Side-chain replacements in a minibinder against a LysM domain

The target was a LysM domain-containing protein from a Puniceicoccaceae bacterium.

Target sequence: MLGSSNFGVNPANQTTGAQSEDPPINPRLVPKSYVVKSGDTLSKISKQFYGTENRWNDIYQANRDRLSSARSLRVGQELLIP

Starting binder sequence: SSSLGGVPEKEIQEAVDMILALLEDKGYIKEGKATPEVIEKIFAKLPEKMQEKAKKNPEMKKVIIERAVAQAKKEAAS

Every structure and every effect on binding described here was predicted by computer, and none was measured.

The first mutant, L4I + K10S, outperformed the starting design in silico. Binder position 4 lay in a loop and position 10 in helix 1, and neither made steady contact with the target before or after. The contacts therefore did not explain the gain, and it could not be assigned to either replacement alone. Both were kept, and this mutant became the reference, the best design so far and the one on which further replacements were made.

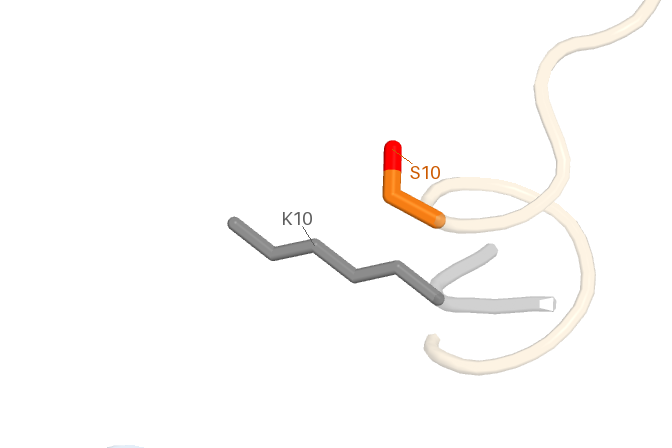
K10S, with no target residue near enough to draw; in the close-ups, old side chains are gray, new ones orange and target residues blue. The close-ups each come from a single predicted structure, whose polar contacts are dashed; the description keeps to bonds found in a majority of the models.

D17S + P47T was predicted to diminish binding greatly. In the reference, Asp17 on helix 1 rested against the target's Ser69, while Pro47, in a loop, lay against the target's Trp56 and Asn57. The mutant could not be placed on the target with confidence, so its new contacts were unknown. Serine has less reach than aspartate, and threonine lacks the rigid proline ring that often sits well on tryptophan. Either loss might have mattered, and the reference was retained.

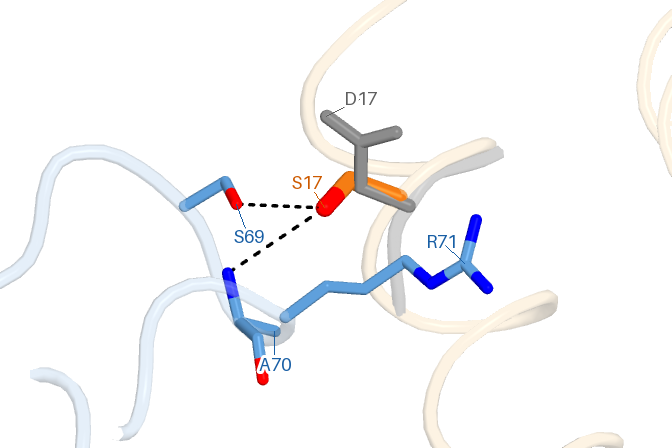
D17S, shown with target residues Ser69, Ala70 and Arg71.

The calculation strongly disfavored L20I + I29Y. Leu20 on helix 1 had leaned on the target's Arg71, and isoleucine still did. The loop residue Ile29 had only grazed that arginine, and tyrosine made no steady contact, while the binder's Asp25 picked up a contact with the target's Lys44. These small shifts hardly accounted for so large a drop. Isoleucine is less at home in a helix than leucine, and tyrosine needs extra room, but the two effects could not be separated.

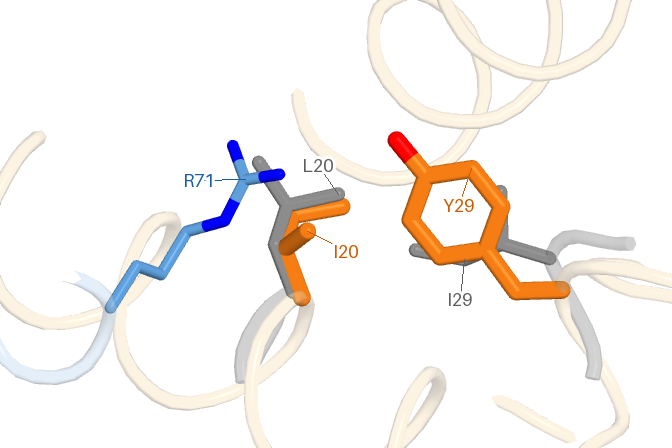
L20I and I29Y, shown with the target's Arg71.

E24P + E75L was expected to hurt badly. The binder's Glu24 on helix 1 and Glu75 on helix 4 had each formed a salt bridge with the target's Arg71, and without them the model found no reliable binding arrangement. Neither new side chain could offer the arginine a negative charge. Proline also lacks the backbone hydrogen that a helix needs for its hydrogen bonding, so a distorted helix 1 was another possible cause.

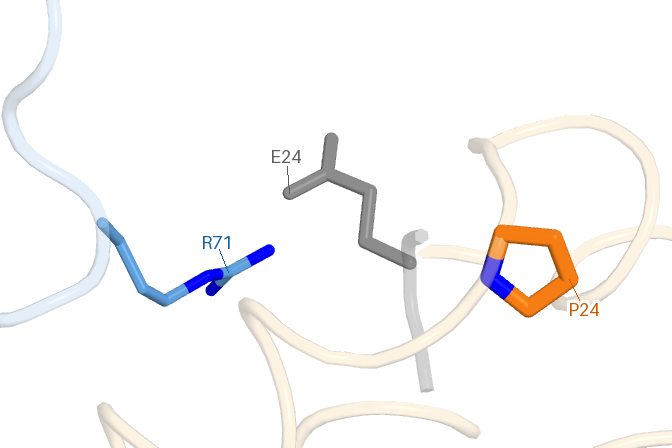
E24P beside the target's Arg71, with the mutant overlaid on the earlier design's pose.

M18E, on its own, underperformed the reference by a wide margin in silico. Met18 projected from helix 1 onto the target's Trp56 and Tyr60, whereas the glutamate mutant had no dependable placement. Methionine is flexible and nonpolar, well suited to molding itself against aromatic rings. A carboxylate in the same spot would have to give up water with little in return, which probably explained the result.

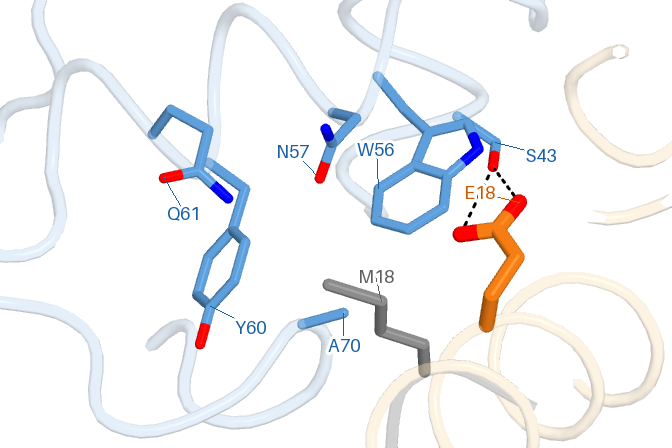
M18E, shown among target residues Ser43, Trp56, Asn57, Tyr60, Gln61 and Ala70.

For E14Q + P47Y, the prediction was much weaker binding. Glu14 on the binder's helix 1 had made a hydrogen bond to the target's Tyr60 and a salt bridge with its Arg64, and Pro47 had sat against the target's Trp56 and Asn57. How the mutant would dock remained uncertain. Glutamine can still make hydrogen bonds but has no charge to pair with arginine, and tyrosine is far bulkier than proline. Either replacement, or both, could have been responsible.

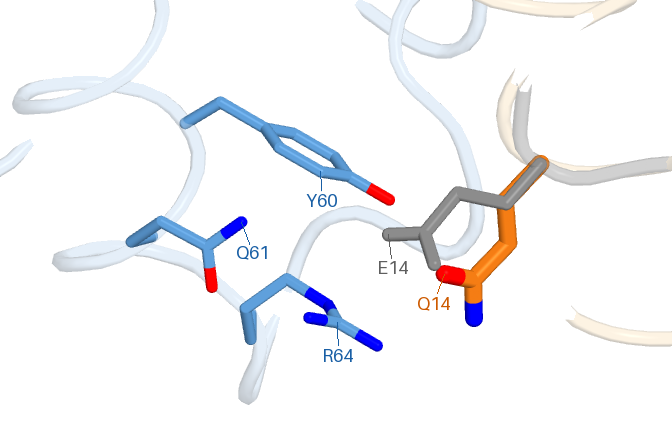
E14Q near target residues Tyr60, Gln61 and Arg64, with the mutant superimposed on the earlier design's pose.

D25G was predicted to boost binding. Asp25 on helix 1 had touched and hydrogen-bonded to the target's Thr41, but it had also held a negative charge close to the target's Glu53. Glycine merely brushed the target's Thr41, Ser43 and Lys44, and the binder's Pro47 lost its contact with the target's Asn57. Relief from charge repulsion, together with the room freed by removing a side chain, may have outweighed the lost hydrogen bond. This mutant became the reference.

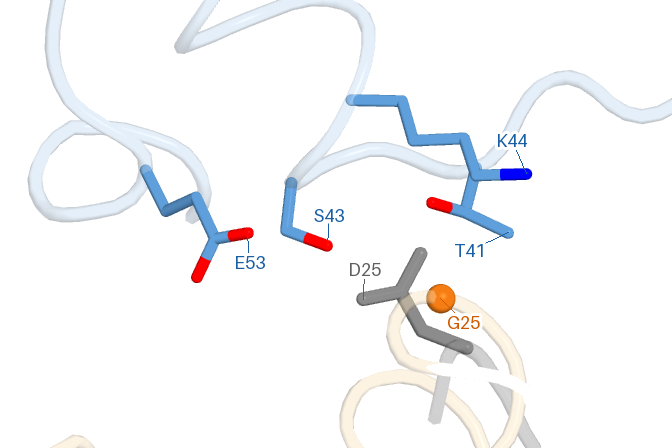
D25G, shown with target residues Thr41, Ser43, Lys44 and Glu53.

L22Q was heavily disfavored by the calculation. Leu22 on helix 1 had nestled against the target's Trp56. Glutamine stayed in touch with that ring, and the binder's Asp17 even gained a contact with the target's Arg71. The likely difference lay in the chemistry of the contact, since a polar amide is a poorer hydrophobic partner for tryptophan than the branched hydrocarbon of leucine.

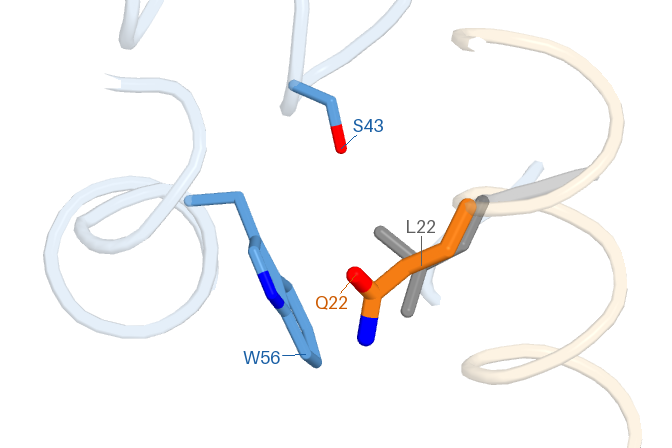
L22Q, shown with target residues Ser43 and Trp56.

L20Q was expected to hurt considerably. Both leucine and glutamine at this helix 1 position lay against the target's Arg71, so the contacts alone gave no explanation. Arginine has a hydrocarbon stem and a flat head that can rest on nonpolar groups, and leucine may have provided the better surface. Isoleucine had also been part of a poorly ranked pair, so leucine's shape might have mattered along with its nonpolar character.

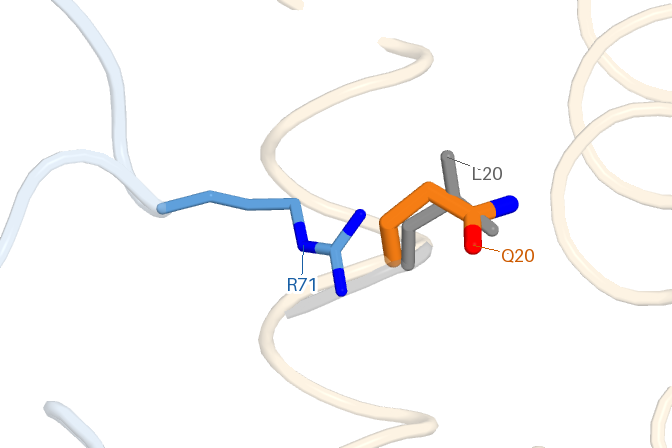
L20Q, shown with the target's Arg71.

With E24L, predicted binding fell sharply. In the reference, Glu24 on helix 1 touched the target's Thr41 and formed a salt bridge with its Arg71. Leucine preserved the threonine contact but lost the salt bridge. Because leucine suits a helix well and nothing else was replaced, this mutant pointed to the charge pair itself as important, a reading that also fitted the earlier mutant carrying proline here.

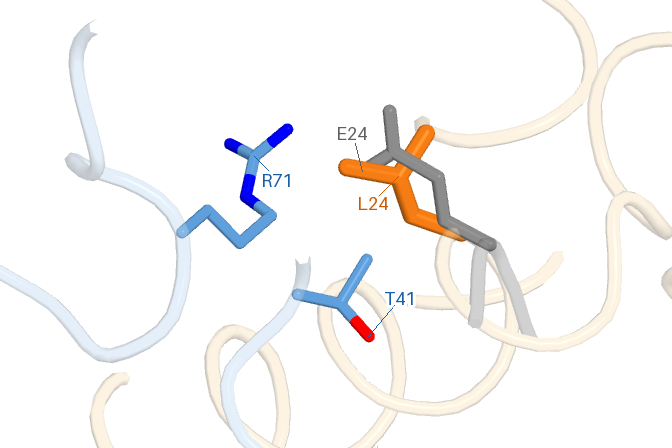
E24L, shown with target residues Thr41 and Arg71.

L22E + A44D ranked far below the reference in silico. Leu22 had covered part of the target's Trp56, while Ala44 on the binder's helix 2 had no steady contact with the target. No trustworthy complex emerged for the mutant. Given the result with glutamine, a charged residue at position 22 was the natural suspect, although aspartate might also have unsettled helix 2.

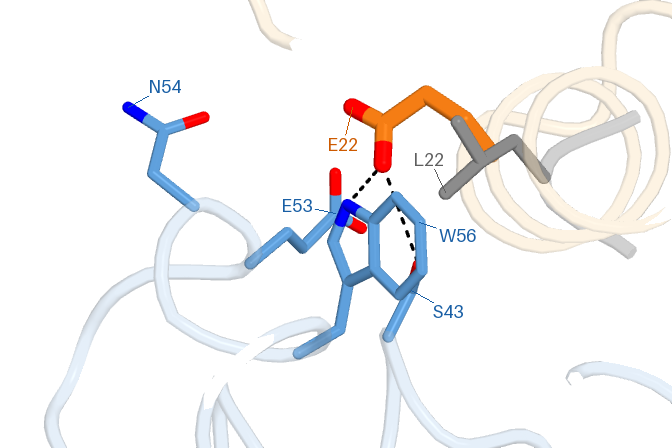
L22E, shown with target residues Ser43, Glu53, Asn54 and Trp56.

E14Q + D17N was predicted to diminish binding severely. In this reference, the binder's Glu14 only skimmed the target's Tyr60 and Arg64, and Asp17 rested on the target's Ser69. Both helix 1 replacements turned an acid into an amide of nearly the same shape, yet the mutant's position on the target could not be resolved. Negative charge may have helped along this stretch, near the target's Arg64 and Arg71, even without close pairing. Which acid mattered more was left open.

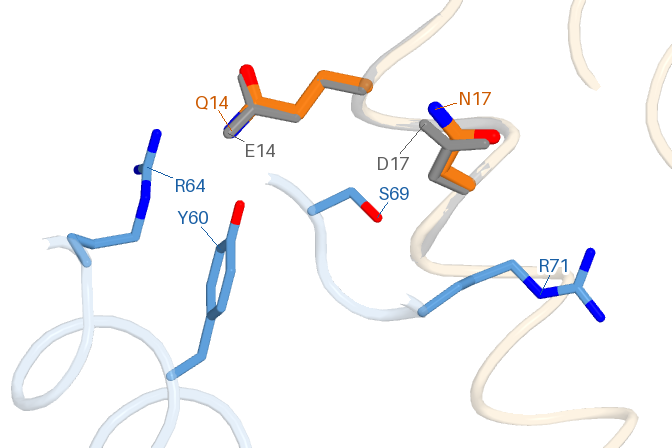
D17N and E14Q with target residues Tyr60, Arg64, Ser69 and Arg71, the mutant being overlaid on the earlier design's pose.

The calculation came down hard against G25L. Gly25 on helix 1 had made only glancing contact with the target's Thr41, Ser43 and Lys44, and with leucine there the model could not settle on a complex. Leucine, like glycine, carries no charge to repel the target's Glu53, so neutrality was evidently not enough. Taken together, aspartate, glycine and leucine suggested a tight spot where the helix needed room to approach the target.

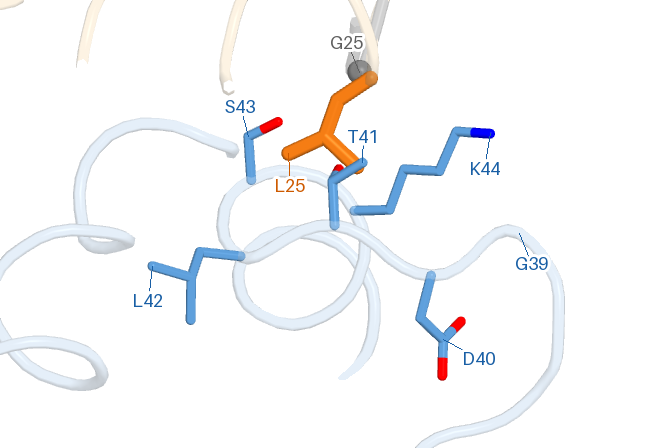
G25L beside target residues Gly39, Asp40, Thr41, Leu42, Ser43 and Lys44, with the mutant superimposed on the earlier design's pose.

N57H + I64V was expected to help. The binder's position 57 lay in a loop and its position 64 in helix 4, and neither the old nor the new residues touched the target steadily. Elsewhere, the binder's Pro47 regained its contact with the target's Asn57. A subtle adjustment of the binder's fold was a possible explanation, though neither replacement could be credited individually. Both were carried forward into a new reference.

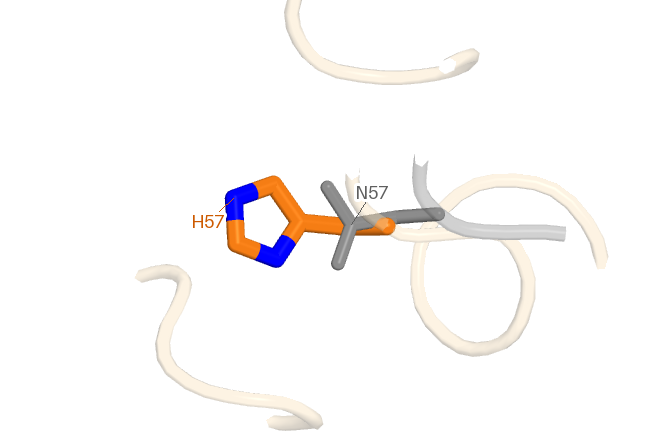
N57H on the binder, with no target residue close enough to be drawn.

L22E + E24P underperformed drastically in silico. On helix 1, Leu22 had lain against the target's Trp56 and Glu24 had paired with its Arg71, while the mutant could not be docked with any certainty. Losing both a nonpolar contact and a salt bridge, perhaps with a kink in the helix, was the probable cause, though each replacement's share was unknown.

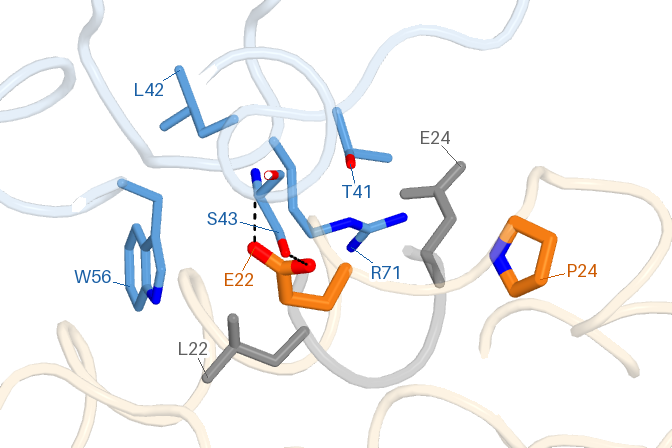
L22E and E24P, shown with target residues Thr41, Leu42, Ser43, Trp56 and Arg71.

I19V + I42E left predicted binding essentially unchanged. Position 19 in the binder's helix 1 and position 42 in its helix 2 made no steady target contact in either design. A backbone hydrogen bond from the binder's Lys45 to the target's Trp56 disappeared, with no clear net cost. The reference stayed as it was.

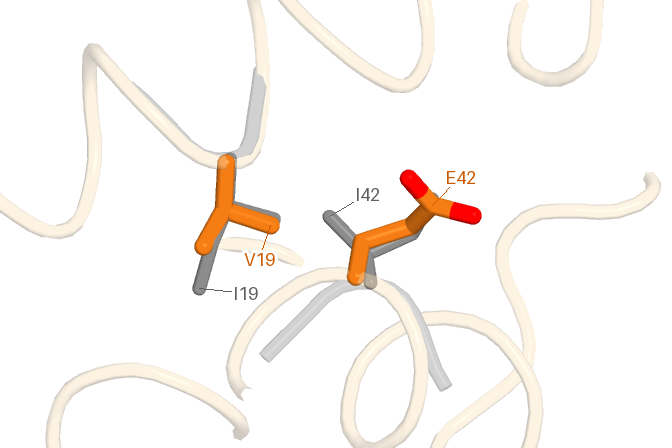
I19V and I42E, with no target residue within drawing range.

The best design overall carried L4I + K10S + D25G + N57H + I64V. It far outperformed the start in silico, and its interface was predicted with confidence.

Final binder sequence: SSSIGGVPESEIQEAVDMILALLEGKGYIKEGKATPEVIEKIFAKLPEKMQEKAKKHPEMKKVVIERAVAQAKKEAAS

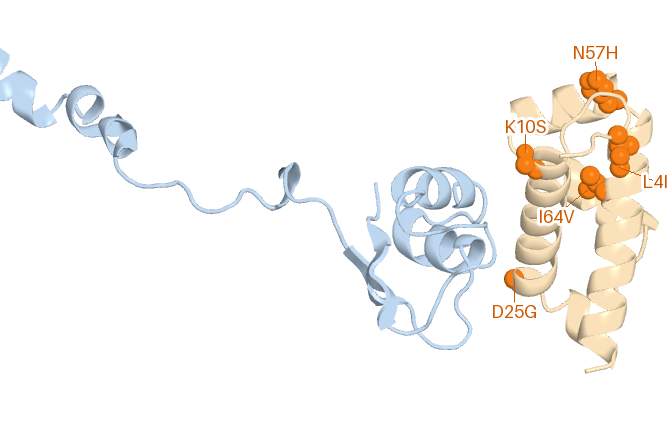
The whole final complex, with the target pale blue, the binder pale orange and the side chains that differ from the start as orange spheres.

Against this target, the predictions favored an interface carried mainly by the binder's helix 1. They favored nonpolar Met18 and Leu22 on the target's Trp56, with Met18 also reaching Tyr60, and Leu20 plus the acidic Glu24 at the target's Arg71. At binder position 25, glycine did better than either an acid or a bulky residue. The binder's Glu14 by the target's Arg64, Asp17 by Ser69, Pro47 on Trp56 and Glu75 by Arg71 also appeared worth keeping, though they were only replaced in pairs. The calculation disfavored polar or charged side chains on the target's aromatic patch, the removal of acids facing its arginines, and crowding near its Thr41, while proline within helix 1 appeared only in mutants that fared badly.